Minibinder variants against a Flavobacteriaceae glutaredoxin domain-containing protein

The target is a glutaredoxin domain-containing protein from Flavobacteriaceae.

Target sequence: MKKSTAIILFLMLCLGQQLSAQQNQSKTTPVSEKKVMIVYGSDECHHCTDTKKYLKENNIEFVFYDIDKNQEALKEMLFKLKNANISLNNLSIPVIDKQGVIFTNDIPFEAFLKKLN

Starting binder: DEEEDDRLDAYEAAIFMVGRAFKENGVDDDANKKFIVESVMEDYDKNGEFTEKAIKEIVAKLPDGYKGFVKKALKKLADFANN

A model of the two together, with the target as the first chain:
């Protein structure tokens, strides 16, 4: 009964969404146009300060949260990592939210910086 | 469930903060990371918070080279989870 209702609702949404999305997509600006990059890090972290410097030098707009000073930002970062199926074990900061794509400082740092572009 | 969500938040914060402390200090010791996280979560489950007494007891059982950075990490964890 609930599964049948969910299936019918899902099919109706897919059909309606498919037709509307095809006709309305030409009017809709990609979400990435409005989302600024979020950097979760710490002022005591050299890679975090170097990341901010890189973003500034390349004129990339961003918001920085110090997760050692802002408990809500820490909670948000952990939630995003969980939802992205990124292990919290051996995690390196900074953590980046680039228009909904979550990644961490888990490769050589120069390569990590190139992912910010 | 609010209590289960709070416990999950505390557990994830423990994994992150302990793991970060080990990584930032160049220490690769999965056994002690596991011991610390399990021990602080036992304290949390028993007392509803991360207590200073348990932190001191856990740190006392660690190799001397770990004590400083682990104590700092567990104090940050308690500040996050107990507020």
């Amino acid at each position: 009964m609930k599964k049948s209702t969910a299936i019918i609702l899902f099919l109706m949404l897919c059909l309606g969404q498919q037709l509307s999305a095809q006709q309305n997509q030409s009017k809709t600006t990609p979400v990435s146009e409005k989302k600024v990059m979020i950097v979760y890090g710490s002022d005591e972290c050299h890679h975090c300060t170097d990341t901010k410097k890189y973003l500034k030098e390349n004129n990339i707009e961003f918001v920085f949260y110090d997760i050692d000073k802002n408990q809500e930002a820490l909670k948000e970062m952990l939630f995003k990592l969980k939802n992205a199926n990124i292990s919290l074990n051996n995690l390196s900061i900074p953590v980046i939210d680039k228009q909904g794509v979550i990644f961490t400082n888990d490769i050589p740092f120069e390569a990590f910086l190139k992912k910010l572009n | 469930d609010e209590e289960e969500d709070d416990r999950l938040d505390a557990y994830e914060a423990a994994i992150f903060m302990v793991g970060r402390a080990f990584k930032e200090n160049g220490v690769d010791d999965d056994a002690n990371k596991k011991f610390i996280v399990e021990s602080v979560m036992e304290d949390y489950d028993k007392n509803g918070e991360f207590t200073e007494k348990a932190i001191k007891e856990i740190v006392a059982k660690l190799p001397d080279g770990y004590k400083g950075f682990v104590k700092k990490a567990l104090k940050k964890l308690a500040d996050f989870a107990n507020n």

Every structure and outcome described here is a computational prediction, and none comes from an assay.

1. What does A13F/I15D/K23V, all in helix 1, do to the starting binder? Predicted affinity decreases. F13 reaches target Q71, L74 and K75, but D15 gives up the packing on target L88 and N89, and V23 cannot make the lysine's hydrogen bond to the backbone of target N90. The binder also shifts on the target, so no single mutation can be blamed. The start remains the best design so far.

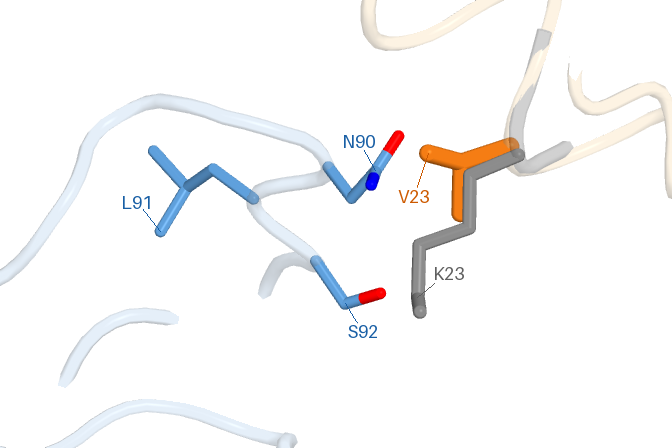
K23V is shown near target N90, L91 and S92, with the old side chain gray, the new one orange and target residues blue. Dashes in these pictures mark polar contacts in a single prediction; only those that persist from model to model count as bonds in the text.

2. How does I15T fare on its own? It is predicted to be neutral and is not kept. Threonine rests against target L88 and N89 as isoleucine does. Both side chains branch at the beta carbon, which may be enough to suit this target loop.

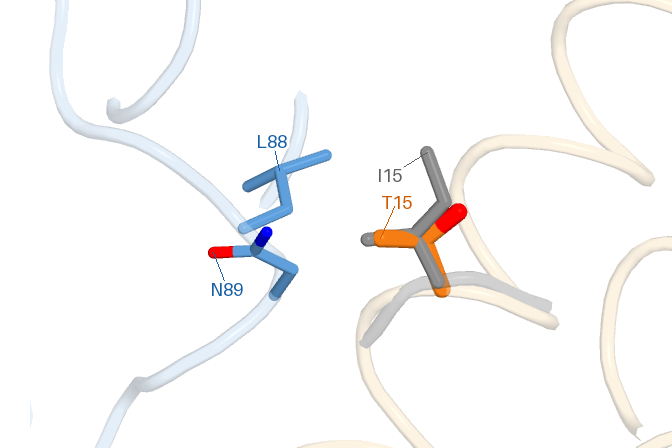
I15T is shown beside target L88 and N89.

3. What follows from F16I/R20A/F80W, spanning helices 1 and 4? The combination is predicted to impair binding. Binder F16 lies in a hydrophobic patch formed by target I67, L74, M77, L78, L91 and I93, of which the smaller I16 reaches only M77, L78 and L91. A20 loses the salt bridge to target D68, while W80 still covers target Q71 and L74. The losses in helix 1 are the likelier cause, though this design cannot separate them.

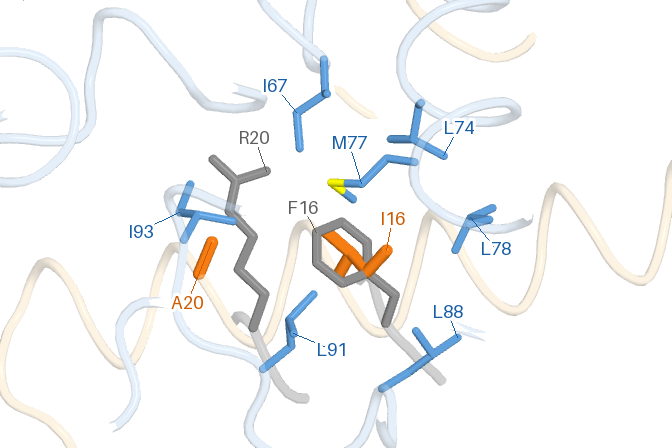
F16I and R20A are shown with target I67, L74, M77, L78, L88, L91 and I93.

4. Does D9N, in helix 1, alter predicted affinity? It stays about the same, and the mutation is set aside. Removing the charge ends the salt bridge to target K75, and N9 finds no lasting partner. That ion pair appears to contribute little, as is common when water competes for the charges.

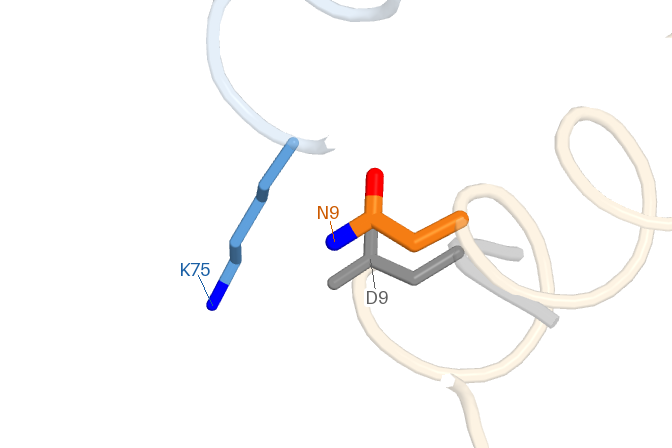
D9N is shown next to target K75.

5. How does R20Q/K23L/F80S compare with the start? It is a far poorer predicted binder. Q20 touches target I93 instead of pairing with D68, and L23 stays against target S92 but loses the hydrogen bond to N90. S80 trades aromatic packing on target Q71 and L74 for hydrogen bonds, including ones to the backbone of target I67 and D68. These new bonds apparently cannot offset the combined losses.

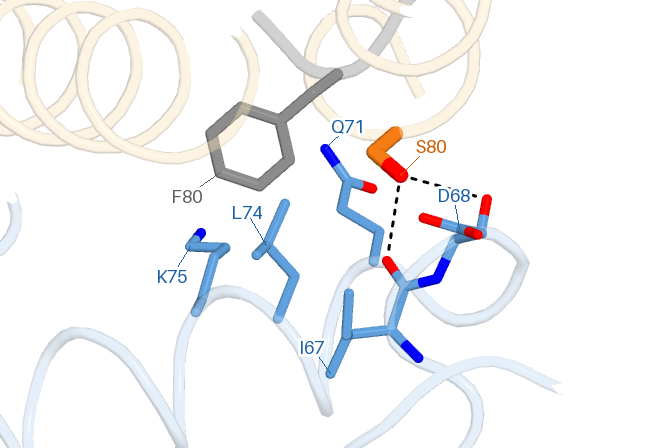
F80S is shown among target I67, D68, Q71, L74 and K75.

6. What is the effect of L8N/F16I/D79R? Predicted affinity decreases sharply. I16 contacts target L78, L88 and L91 but leaves much of the hydrophobic patch uncovered. N8 loses a glancing contact with target K82, and the backbone hydrogen bond to target Q71 passes from binder position 79 to F80. Losing the ring at 16 probably matters, and asparagine may also weaken helix 1, but neither effect is isolated.

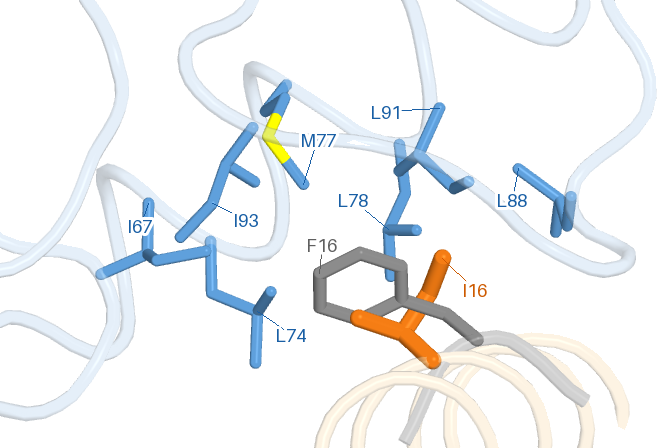
F16I is shown against target I67, L74, M77, L78, L88, L91 and I93.

7. What about F16Y alone? Predicted binding is essentially unchanged, so F16 stays. Tyrosine keeps the packing on target I67, L74, M77, L78 and L91, missing only I93. The patch seems to accept an added hydroxyl as long as the aromatic ring remains.

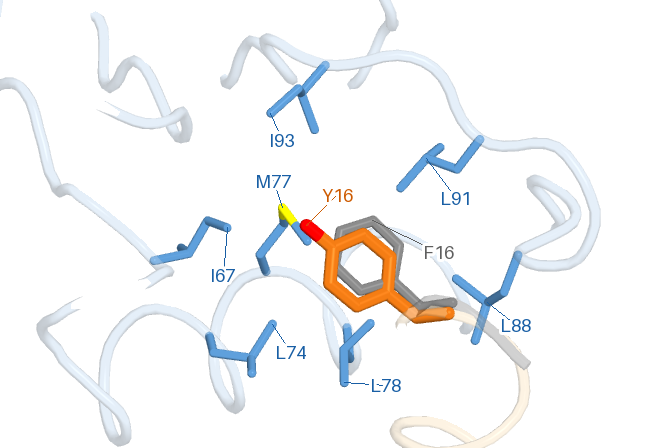
F16Y is shown with target residues including I67, L74, M77, L78 and L91.

8. How does F16V fare at the same position? It is predicted to be deleterious. Valine touches target L78, L88 and L91 but no longer reaches I67, L74, M77 or I93. With no other mutation present, this suggests that hydrophobicity alone is insufficient and that the side chain must also span the patch.

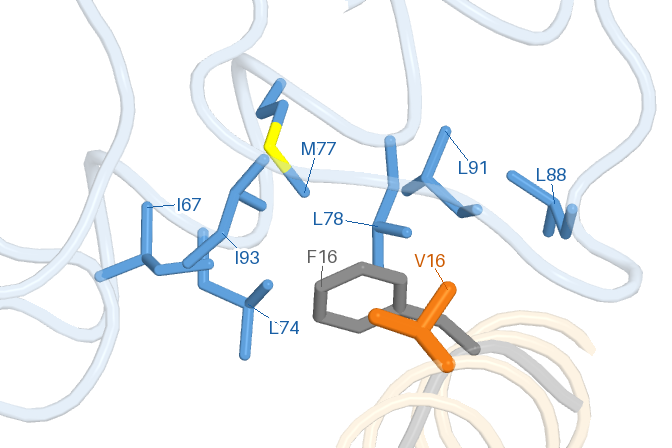
F16V is shown with target residues including L78, L88 and L91.

9. What happens with R20G, in helix 1? It is predicted to impair binding severely. The salt bridge to target D68 disappears, G20 only grazes target L91, and nearby binder K23 loses its hydrogen bond to the backbone of target N90. Glycine also favors helices poorly, so the cost may reflect both lost contacts and a less stable helix.

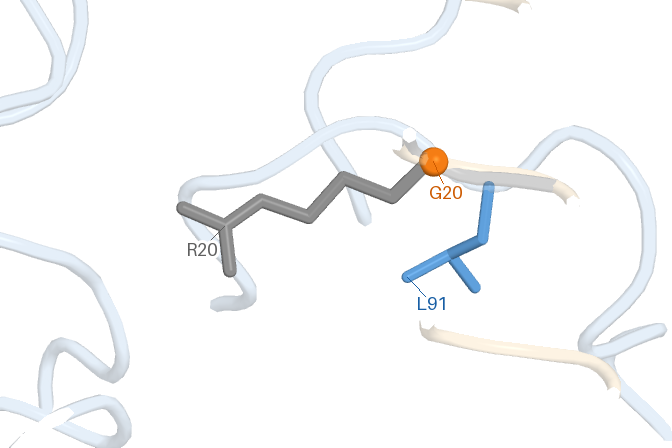
R20G is shown near target L91, with the old binder laid onto the new pose.

10. Does K33N, in helix 2, change the prediction? The mutation is predicted to be neutral and is not carried forward. The shorter asparagine loses the hydrogen bond to target N90, while binder E12 gains packing on target K82. The bond from helix 2 therefore looks dispensable.

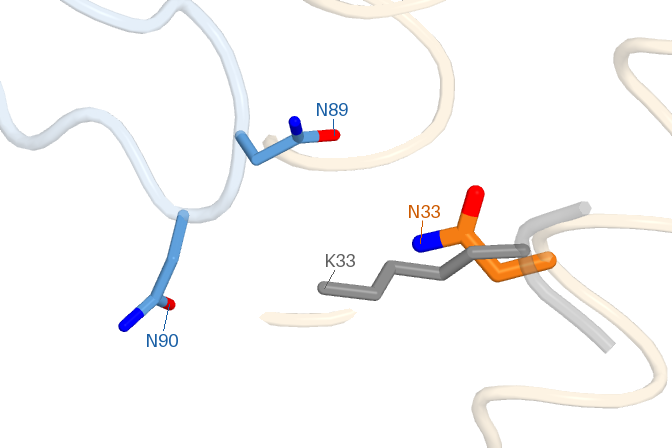
K33N is shown beside target N89 and N90.

11. What does F16N do? It is predicted to be strongly deleterious. The binder can no longer be placed reliably on the target, so there are no new contacts to interpret. A small polar amide is presumably a poor substitute for a ring lying among leucine, isoleucine and methionine side chains.

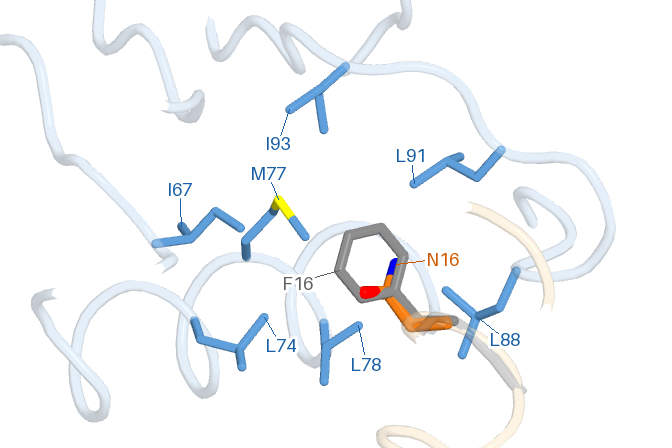
F16N is laid onto the earlier design's pose, near target I67, L74, M77, L78, L88, L91 and I93.

12. How does D5E/I15T/A81I compare with the start? It is a better predicted binder and becomes the best design so far, with all three mutations carried forward. The contacts do not explain the gain. Neither E5 in helix 1 nor I81 in helix 4 holds a target contact, T15 still lies on target L88 and N89, and binder K76 loses its salt bridge to target D68. Since I15T alone is neutral, the benefit probably involves one or both of the other mutations, perhaps through the binder's own fold.

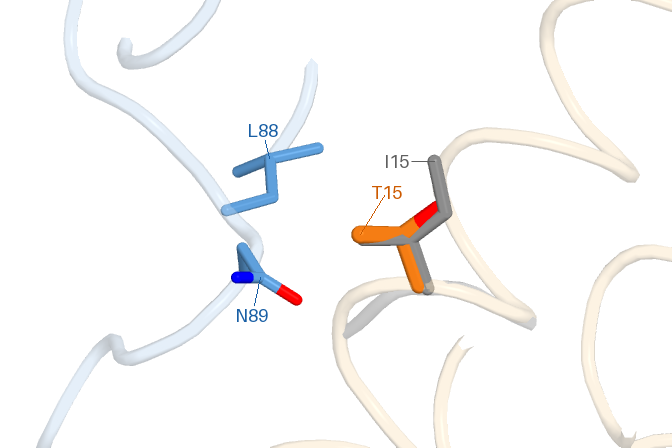
I15T is shown with target L88 and N89.

13. What is the result of adding K23A to this design? Predicted affinity decreases. In the best design so far, K23 hydrogen-bonds to target N90 and S92, and alanine reaches neither. Binder K76 regains its salt bridge to target D68 without making up the difference. A long hydrogen-bond donor seems well suited to this target loop.

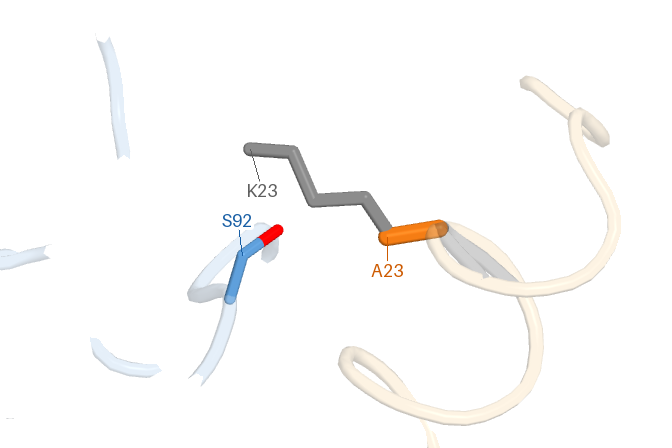
K23A is shown near target S92, with the old binder laid onto the new pose.

14. How does D9L fare? It is predicted to improve binding and joins the best design so far. In the parent design, D9 only brushes target K75, whereas L9 packs against it. Leucine may be using the hydrocarbon stem of that lysine, and it also favors helices more than aspartate does. Either reading fits the neutral result of D9N, which removes the charge without adding packing.

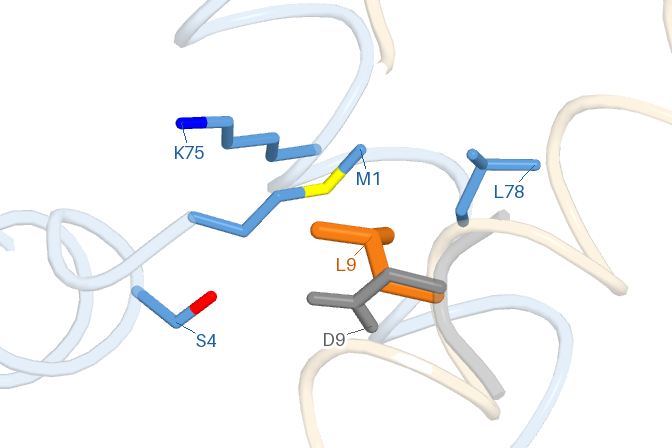
D9L is shown with target M1, S4, K75 and L78.

15. What comes of R20L/F80L/I81V? Predicted affinity holds about level, and the mutations are not kept. L20 gives up the salt bridge to target D68 but packs against target S92 and I93. L80 lies along target D68, K69, N70, Q71 and L74, while V81 just grazes Q71. The salt bridge thus appears replaceable in this combination, possibly because new packing compensates.

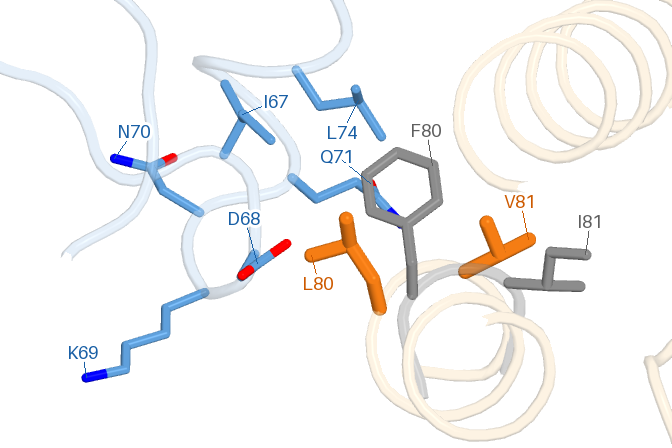
F80L and I81V are shown with target I67, D68, K69, N70, Q71 and L74, with the old binder laid onto the new pose.

16. Does N83M, at the binder's C-terminus, make a difference? It is predicted to be neutral, so N83 stays. Methionine replaces a hydrogen bond to target Q71 with packing on the same residue, and binder D79 also loses its bond to Q71. These polar contacts seem either minor or readily exchanged for packing.

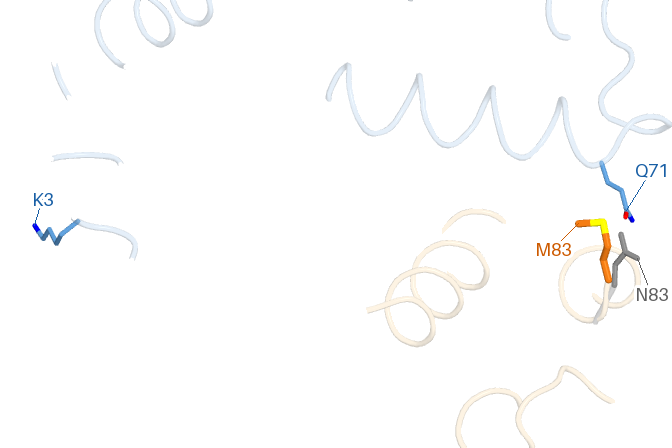
N83M is shown beside target K3 and Q71.

17. What does E2R/F16D/M17V, all in helix 1, do? Predicted affinity decreases greatly. D16 retains only L78 of the target's hydrophobic patch, the binder moves, and T15 loses contact with target N89. Binder positions 2 and 17 have little target contact before or after. Placing a charge against nonpolar side chains is the likeliest cause, in keeping with F16N, although the other mutations may contribute.

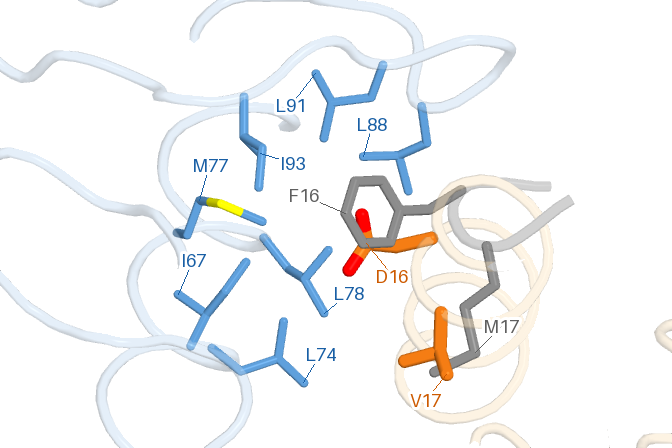
F16D and M17V are shown with target I67, L74, M77, L78, L88, L91 and I93.

18. How does E12M/K23S/I81Y compare with the best design so far? It is a much poorer predicted binder. M12 extends its packing from target K82 and L88 to L78 and F79, but S23 loses the hydrogen bonds to target N90 and S92. Y81 makes no lasting target contact, and its neighbors D79 and F80 lose a bond to target Q71 and packing on target K75, respectively. The loss at 23 echoes K23A, though it may not account for the whole decrease.

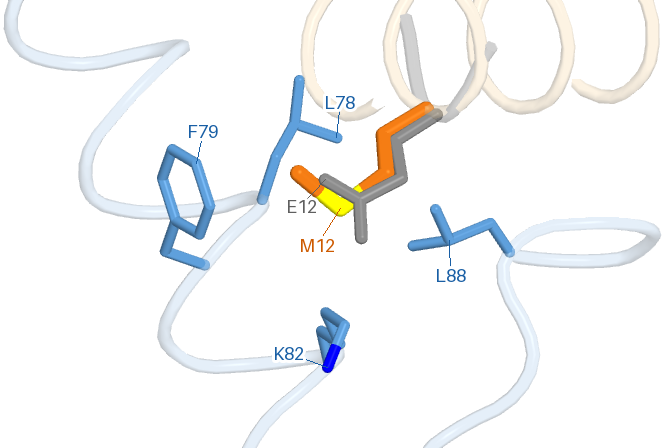
E12M is shown among target L78, F79, K82 and L88.

The best design overall is design 14, which carries D5E/D9L/I15T/A81I and is a far better predicted binder than the start.

Final sequence: DEEEEDRLLAYEAATFMVGRAFKENGVDDDANKKFIVESVMEDYDKNGEFTEKAIKEIVAKLPDGYKGFVKKALKKLADFINN

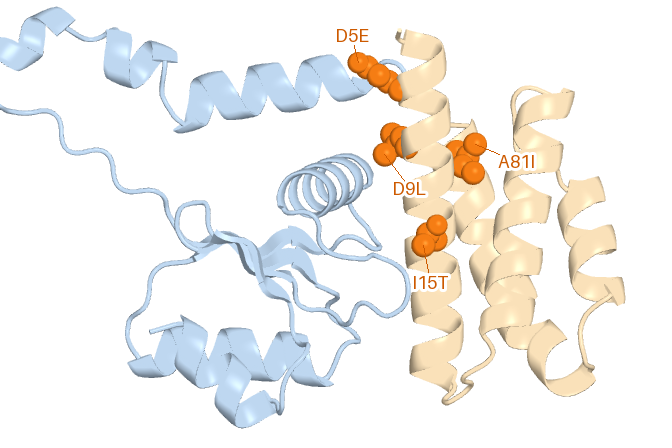
The final complex is shown with the target pale blue, the binder pale orange and the side chains that differ from the start as orange spheres.

The predictions favor a binder whose helix 1 places an aromatic ring, phenylalanine or tyrosine, at position 16 on the target's hydrophobic patch around L74, M77, L78 and L91. They also favor lysine at 23 for hydrogen bonds to target N90 and S92, and leucine at 9 against target K75. Position 15 accepts isoleucine or threonine against target L88 and N89. Arginine at 20 pairs with target D68 and phenylalanine at 80 covers target Q71 and L74, although leucines at both are tolerated when introduced together with V81. E5 and I81 belong to a favored combination, for reasons the contacts do not reveal, while positions 33 and 83 each tolerate the substitution tried.

The predictions disfavor a small aliphatic, small polar or charged side chain at binder position 16, glycine at 20, and a short side chain at 23. In the designs tested, extra contacts elsewhere do not restore predicted affinity once the ring at 16 or the lysine at 23 is gone.